Interviewer: The site on this bacterial NHL repeat containing protein mixes aromatic and aliphatic side chains with positive charges and exposed loop backbone. How does a helical minibinder cover the greasy parts while satisfying the polar ones?

The target sequence is MKRYVSAVLCCLVMGVATHARAADTIKFKFLNAVYLDVKGAPLYSPEGVVCAGKSSVVVADSGNGRLVKYQLTNDELKDGIEIKAAQISYPIRVAANTKGELFVLDGKTRKVVRLAADGTFLGYLDPQNVPEPSAFVARSLATDKGDNLYLLDILGERVLILDPAGKFLRQIPFPKGYGFFSDLNVDQRGNILVLDSVKGEVIKAAKDAAAFQTLATGLQAYLYFSVSIETDNQGRIFLLDQNDNAVILLGQDGSFQGRYLGMGWKGGQLYYPSQACVTESGDFVIADRNNNRLQLFKIQ

The starting binder is DEEERLTRRIMERVREQSGGAGDNEALSEAAQDFIVRNLRQAIDTDADEERAVDRLTLIALELIDDLAHAL

In silico complex, binder last:
């Protein structure tokens, strides 16, 4: 009996999930890549990226100690404008609020630099009224629709949440027995998702929850070292495997849906991808670090 | 024992690859605590011992890098 006939019988008993798996329902269609700013200066080892507003994409051009702001028009990233500040030496993550203010995590100083939408330096983030320990070491950061700032504080072992003025709102401690939290994301509903790259887990705190609950487990089967967690407006979860050069899709319930892309330098291939973001229109942007580029994909 | 042997092996790699940061006592202690806490699960869930060692080495270097620039 051929496997297909056996699979059909199995699907009648257990459903047809093995042939209609969600992993076959999407495609990453390569649209374009950008390597340069408008003056022809190349990107170098970009580690961070944020999708800001409807059509702006800001890359942390880490190896050049700057940001570059691209426009998304007609399925193309283009017109990259440099944003440079003396206080930025090796940016690794960037977040944006609804007013276009940028929060730049610098990998050398571990300070968060605040910039106005026009790139004007506004000061360092100086959190107020933070419970002990007052010091923090952020590995990642995100904003929500209320312009609150979320810090993945690996020193204090917590997610630290600040209001738009930088004052303490609340914190959520890391669960006991955690492995290594590599990234966080705040989804459209205000849920906090945190990626544990050692335990192979995604944990979630609903808006206003005091603790994390496990959403996904067993991710070691699909991942070597994931450094980025992103969500779209459907609640799908995207993980980047930095060292095995792939994108992992999870459903909103945390179930594994597929592994996409692979290592290479061609369009649609990755080399040491470091962060992604999802645009308002649902397109996918990847900071493809060791290819010194951003790539834009349409998710179909 | 095997866990002590593997912990020493990983710490030696971290020290070699950290560009001197692994010689800092506080950073070395943080990396060792991370490895001890996670070694059993990594051995049990990775494809083999060598993959577990390589992956924990990689992540310990990330931890040291995160902390070294703040200290």
């Amino acid at each position: 009996m051929k496997r297909y006939v056996s699979a059909v019988l199995c699907c009648l008993v257990m459903g047809v999930a093995t042939h209609a798996r969600a992993a076959d329902t999407i495609k990453f269609k390569f649209l374009n890549a950008v390597y340069l700013d408008v003056k022809g200066a190349p990107l170098y080892s970009p580690e961070g990226v944020v999708c800001a507003g409807k059509s702006s994409v800001v890359v942390a051009d880490s190896g050049n100690g700057r940001l570059v702001k691209y426009q998304l028009t007609n399925d193309e990233l283009k017109d990259g404008i440099e944003i440079k500040a003396a206080q930025i030496s090796y940016p690794i993550r960037v977040a944006a609020n609804t007013k276009g203010e940028l929060f730049v995590l610098d990998g050398k100083t571990r300070k968060v630099v605040r910039l106005a939408a026009d790139g004007t330096f506004l000061g360092y983030l100086d959190p107020q009224n933070v419970p002990e320990p007052s010091a923090f070491v952020a590995r990642s950061l995100a904003t929500d629709k209320g312009d609150n700032l979320y810090l993945l504080d690996i020193l204090g072992e917590r997610v630290l949440i600040l209001d738009p003025a930088g004052k303490f709102l609340r914190q959520i401690p890391f669960p006991k027995g955690y492995g290594f939290f590599s990234d966080l994301n705040v989804d459209q509903r205000g849920n906090i998702l945190v990626l544990d790259s050692v335990k192979g887990e995604v944990i979630k705190a609903a808006k206003d929850a005091a603790a994390f609950q496990t959403l996904a487990t067993g991710l070691q089967a699909y991942l070597y070292f994931s450094v980025s967690i992103e969500t779209d407006n459907q609640g799908r979860i995207f993980l980047l495997d930095q060292n095995d050069n792939a994108v992992i899709l999870l459903g909103q319930d945390g179930s594994f849906q597929g592994r996409y892309l692979g290592m290479g330098w061609k369009g649609g291939q990755l080399y040491y991808p470091s962060q992604a973001c999802v645009t308002e229109s649902g397109d996918f942007v990847i900071a493809d670090r060791n290819n010194n580029r951003l790539q834009l994909f349409k998710i179909q | 024992d095997e866990e002590e042997r593997l912990t020493r092996r990983i710490m030696e790699r971290v020290r070699e690859q950290s560009g001197g940061a692994g010689d800092n006592e506080a950073l070395s202690e943080a990396a060792q605590d991370f490895i001890v806490r996670n070694l059993r699960q990594a051995i049990d869930t990775d494809a083999d011992e060598e993959r577990a060692v390589d992956r924990l080495t990689l992540i310990a270097l990330e931890l040291i890098d995160d902390l070294a620039h703040a200290l």

Designer: It uses its second and third helices. Binder F34, I59 and L63 lie against target F180, while binder E62, D65 and D66 pair with the target's R110 or R139. Every structure and outcome here is a computed prediction, with nothing measured. Each mutant is compared with the template, meaning the best design so far.

Interviewer: Do D66->E and H69->Q together hurt or help binding?

Designer: They are predicted to hurt it badly. In the template, binder D66 forms salt bridges with target R110 and R139 and rests against I154, while binder H69 leans on target K108. The mutant has no reliable bound arrangement, so there are no new contacts to read, and neither change can be blamed alone.

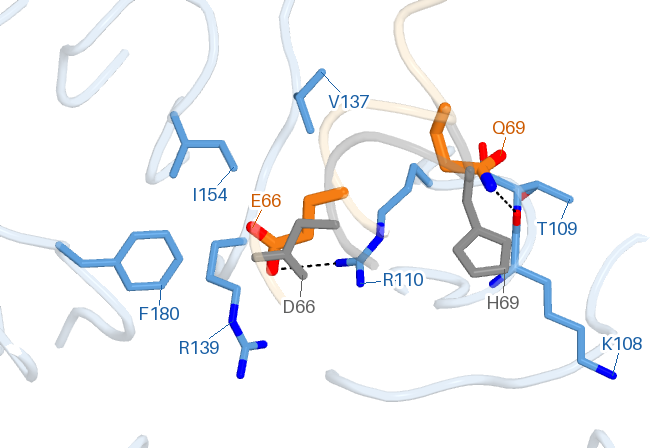
D66->E and H69->Q near target K108, R110, R139 and I154, with old side chains gray, new ones orange and target residues blue. Each close-up shows one of several predicted models, with close polar atoms joined by dashes; some don't hold up in repeat predictions, and the text doesn't count them.

Interviewer: Is the interaction likely to be reinforced by L58->Q?

Designer: No, it is predicted to be undermined. Binder L58, on the third helix, sits against the ring of target F225, whereas glutamine only grazes that ring and its surroundings. Some packing appears elsewhere, but binder R51 loses its hydrogen bond to the backbone of target L223. A polar amide is probably a poor substitute for leucine on this aromatic surface.

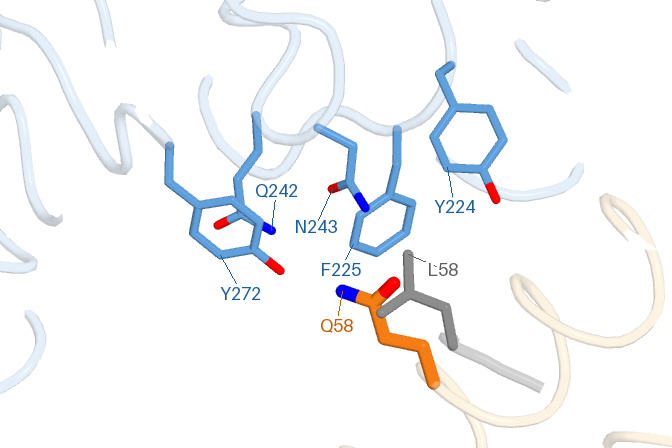
L58->Q with target Y224, F225, Q242, N243 and Y272.

Interviewer: Tell me what D66->S does to affinity.

Designer: It lowers predicted affinity sharply, leaving no dependable pose. Serine is short and neutral, so it cannot reproduce the aspartate's salt bridges to target R110 and R139. I infer that this charge pairing helps hold the third helix in place.

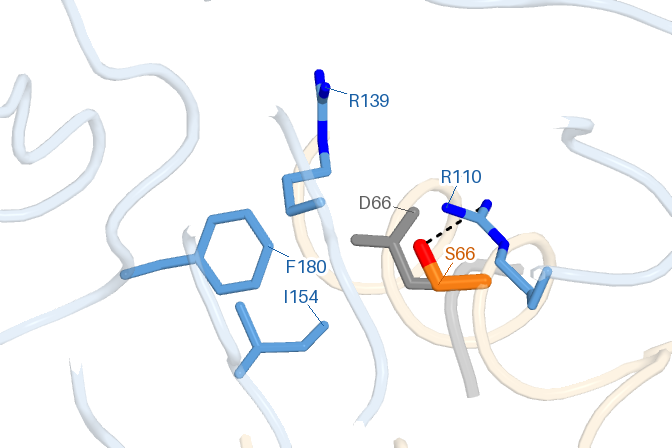
D66->S with target R110, R139, I154 and F180.

Interviewer: Is the N38->Y mutant a gain or a loss for binding?

Designer: Seemingly a large loss, by prediction. Binder N38, on the second helix, fits against target V198, and with tyrosine there the complex has no convincing arrangement. The ring may be too bulky for the space, though there are no new contacts to confirm that.

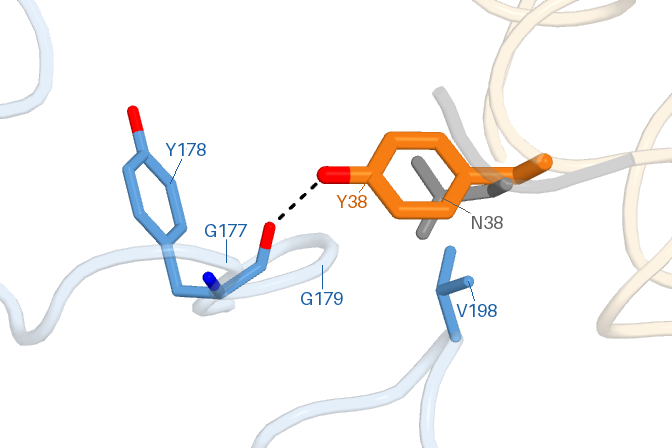
N38->Y with target G177, Y178, G179 and V198.

Interviewer: Say whether H69->D hurts or helps binding.

Designer: Neither, in the prediction. Histidine near the binder's end lies against target K108, while aspartate merely brushes K108 and T109. Binder D65 loses its salt bridge to target R110, and some packing is added elsewhere, so the effects may cancel. An acid placed near a lysine does not necessarily pair with it.

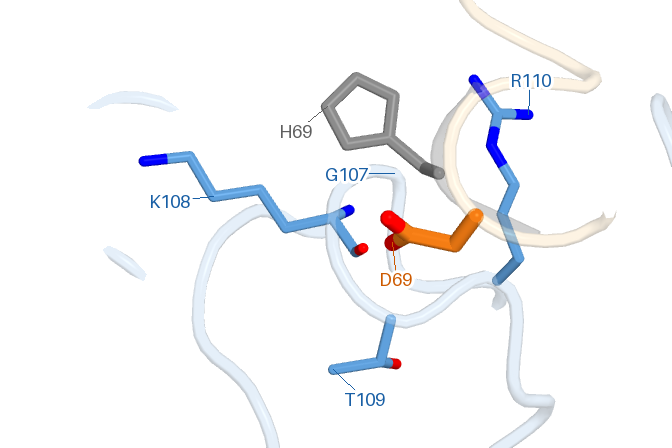
H69->D with target G107, K108, T109 and R110.

Interviewer: Is R37->E likely to reinforce the interaction?

Designer: No, it is expected to undermine it severely. Binder R37 reaches from the second helix to hydrogen bond with the backbone of target Y178. Glutamate makes no lasting contact, and binder L63 also comes away from target F180. Arginine can donate hydrogen bonds to a backbone carbonyl and glutamate cannot, which plausibly explains the drop.

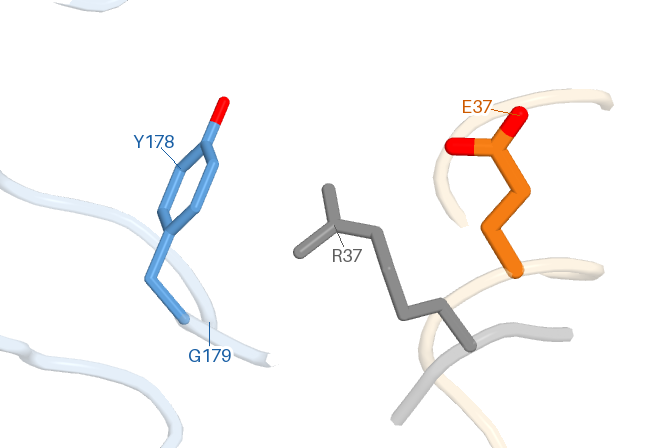
R37->E with target Y178 and G179.

Interviewer: What does L67->A do to affinity?

Designer: It greatly lowers the computed affinity. Binder L67, late in the third helix, meets target I154, and the alanine mutant has no trustworthy pose. A methyl group presumably falls short of the nonpolar surface that leucine covers.

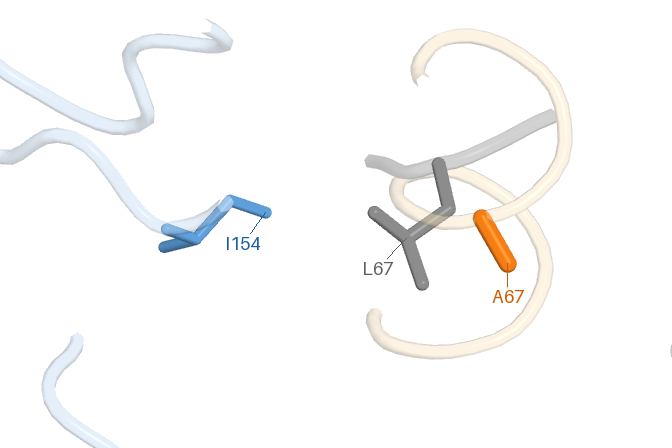
L67->A with target I154.

Interviewer: In your view, is H69->N a gain or a loss?

Designer: A predicted gain, and this mutant becomes the template. Asparagine keeps the histidine's contact with target K108 and adds a hydrogen bond to that residue's backbone. Elsewhere, binder T45 picks up packing and a hydrogen bond with target Q220. Aspartate is similar in size but brings no benefit, so the amide's ability to donate a hydrogen bond may be what suits this loop.

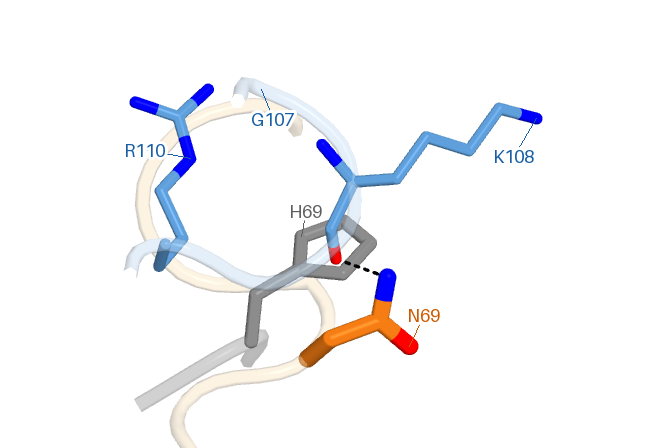
H69->N with target G107, K108 and R110.

Interviewer: Does the pair A42->M and A68->K hurt or help?

Designer: It helps predicted binding, and both changes join N69 in the template. On the second helix, A42 scarcely reaches target V198, while methionine settles against it. On the third, A68 has no stable contact, while lysine lies along target K108 and hydrogen bonds to the backbone of G107, despite the like charge of nearby R110. Binder N69 gains a bond to the backbone of target T109, though binder T45 and R55 each give up a hydrogen bond. Both longer side chains reach more of the target, but I cannot divide the credit.

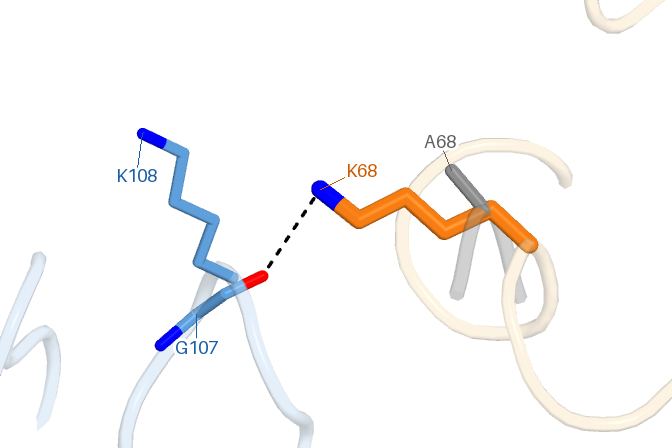
A68->K with target G107 and K108.

Interviewer: Is the interaction likely to be reinforced by D54->H?

Designer: No, it is predicted to stay about as it is, so D54 remains. That aspartate on the third helix hardly meets target Y224, whereas histidine both rests against it and hydrogen bonds to it. The contacts do not explain why this brings no benefit.

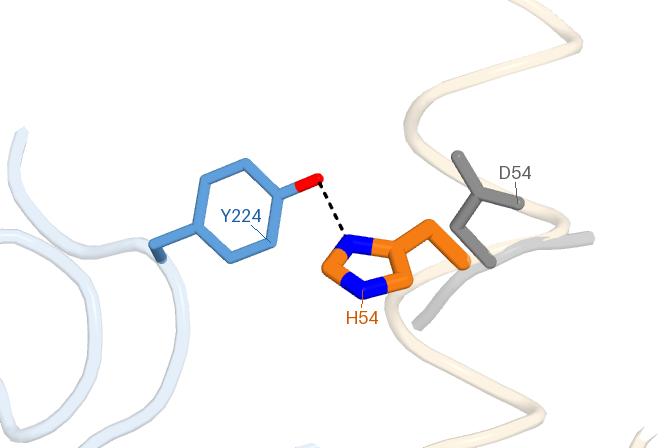
D54->H with target Y224.

Interviewer: Tell me what R51->L with D66->E does to affinity.

Designer: The pair lowers the modelled affinity. Binder R51 hydrogen bonds to the backbone of target L223 and lies against Y224, and leucine does neither. Glutamate at 66 keeps the salt bridges to target R110 and R139, although it no longer packs against R139. The binder shifts, and its R55 loses hold of target S197 and Y224. Losing the arginine is a plausible cause, but it is not isolated, and both mutants containing E66 fare worse than their templates.

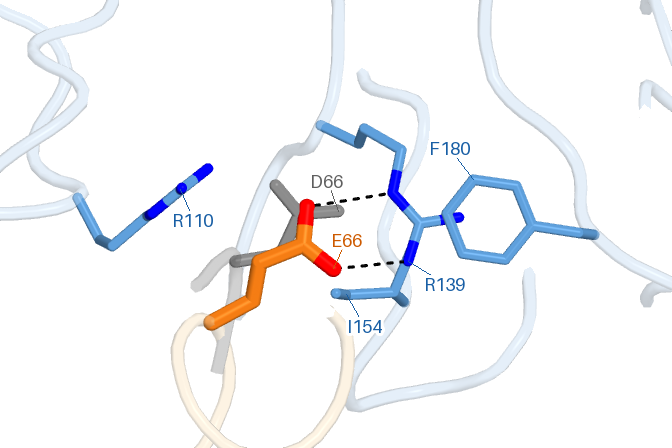
D66->E with target R110, R139, I154 and F180.

Interviewer: Is the L63->F mutant a gain or a loss?

Designer: The prediction is a gain, so F63 enters the template. Leucine and phenylalanine at this third-helix position both contact target F180, and the only other difference is that binder F34 leaves target V198. With no new partner involved, I infer that a broad aromatic ring fits F180 better than a branched chain does.

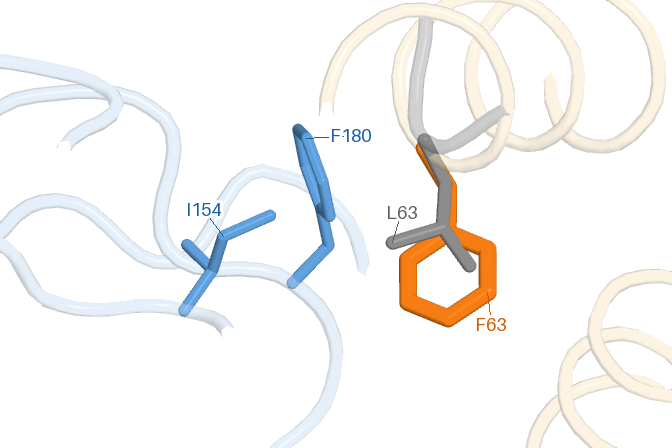
L63->F with target I154 and F180.

Interviewer: Say whether R37->L hurts or helps.

Designer: It hurts predicted binding heavily. In this template, binder R37 hydrogen bonds to the backbone of both Y178 and G179 on the target, and leucine finds no steady partner. Farther away, binder L67 loses target V137, and binder K68 loses its bond to target G107. Since a neutral replacement fares badly just as the acidic one does, the missing backbone bonds are a likelier explanation than charge reversal alone.

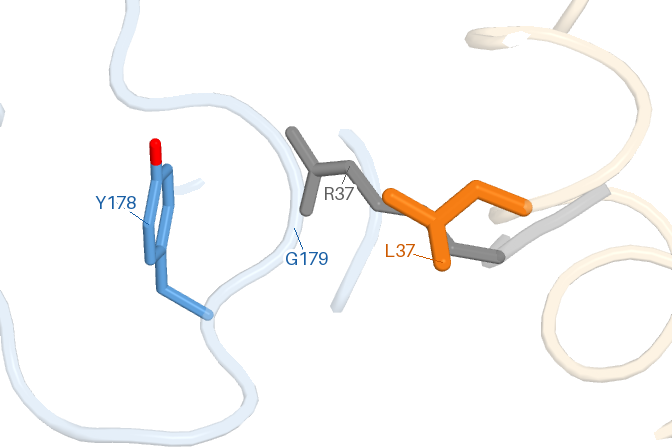
R37->L with target Y178 and G179.

Interviewer: Are F34->A and R55->L together likely to reinforce the interaction?

Designer: No, they are expected to weaken it greatly. Binder F34 covers part of target F180, which alanine only skims. Binder R55 lies against target Y224 and hydrogen bonds to the backbone of S197 and Y224, while leucine instead touches V198. The binder moves, and its N38, Q41 and M42 lose their contacts with target V198 or K199. Nonpolar packing and polar anchoring go together here, so their separate costs are unknown.

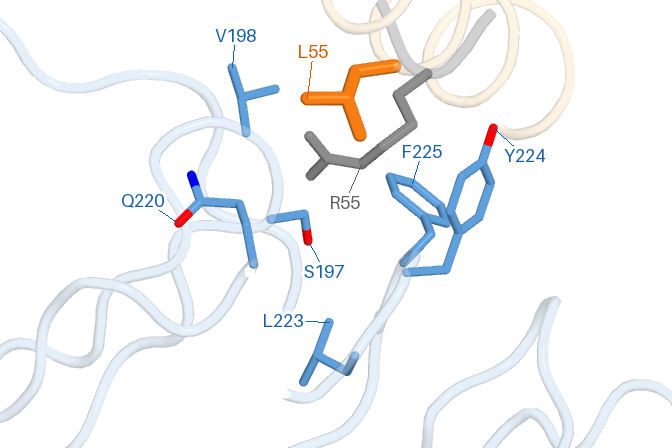
R55->L with target S197, V198, Q220, L223, Y224 and F225.

Interviewer: What do E12->D and E62->A do to affinity?

Designer: They leave predicted affinity about unchanged, and neither is kept. Position 12, on the binder's first helix, has no stable target contact with either acid. Binder E62 forms a salt bridge with target R139 and touches F180 and F225, while alanine retains only F225. Binder K68 also loses its bond to target G107, but escapes the like charge of R110. That salt bridge seems dispensable in this pairing, perhaps because binder D66 also serves R139.

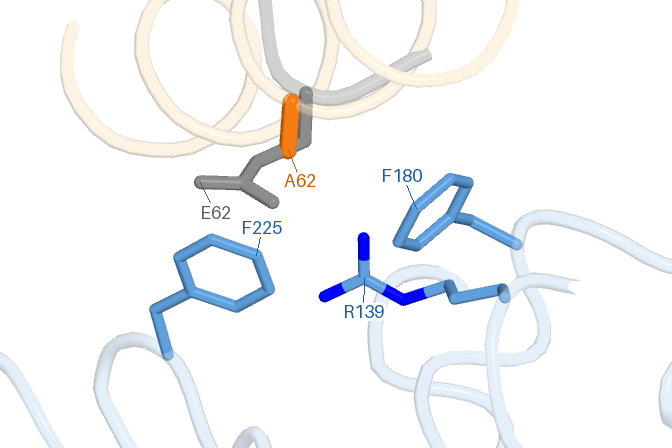
E62->A with target R139, F180 and F225.

Interviewer: Which design is best overall?

Designer: The one carrying A42->M, L63->F, A68->K and H69->N. It is predicted to bind far better than the start, with a confidently modelled interface.

Its sequence is DEEERLTRRIMERVREQSGGAGDNEALSEAAQDFIVRNLRQMIDTDADEERAVDRLTLIALEFIDDLKNAL

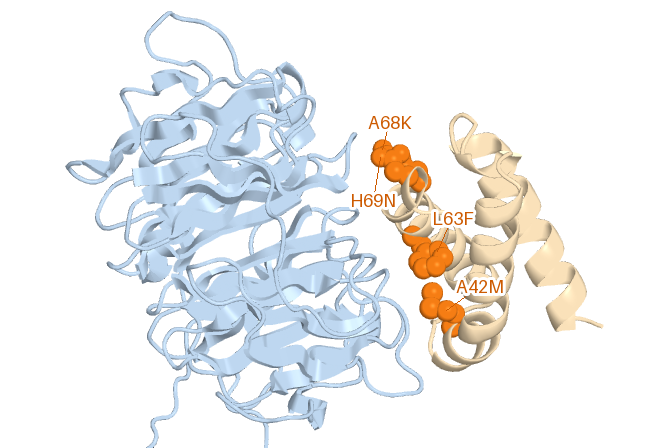
The whole final complex, with the target pale blue, the binder pale orange and the side chains that differ from the start as orange spheres.

Interviewer: What does this target want from a binder?

Designer: The predictions favor nonpolar cover over the target's F180, V198, F225 and I154. The binder supplies it with an aromatic ring at 63 and leucines at 58 and 67, supported by F34, I59 and M42.

Around that cover, they favor aspartate at binder position 66 between the target's arginines, and side chains that hydrogen bond to exposed target backbone. Arginine at 37 and asparagine at 69 have the clearest support. The arginines at 51 and 55 and the lysine at 68 play similar roles, but their evidence comes only from paired changes, as does that for F34 and M42. Binder positions 54 and 62 look more tolerant.

The predictions argue against removing the arginine at 37 or the acid at 66, shrinking 67, making 58 polar, or putting a bulky ring at 38.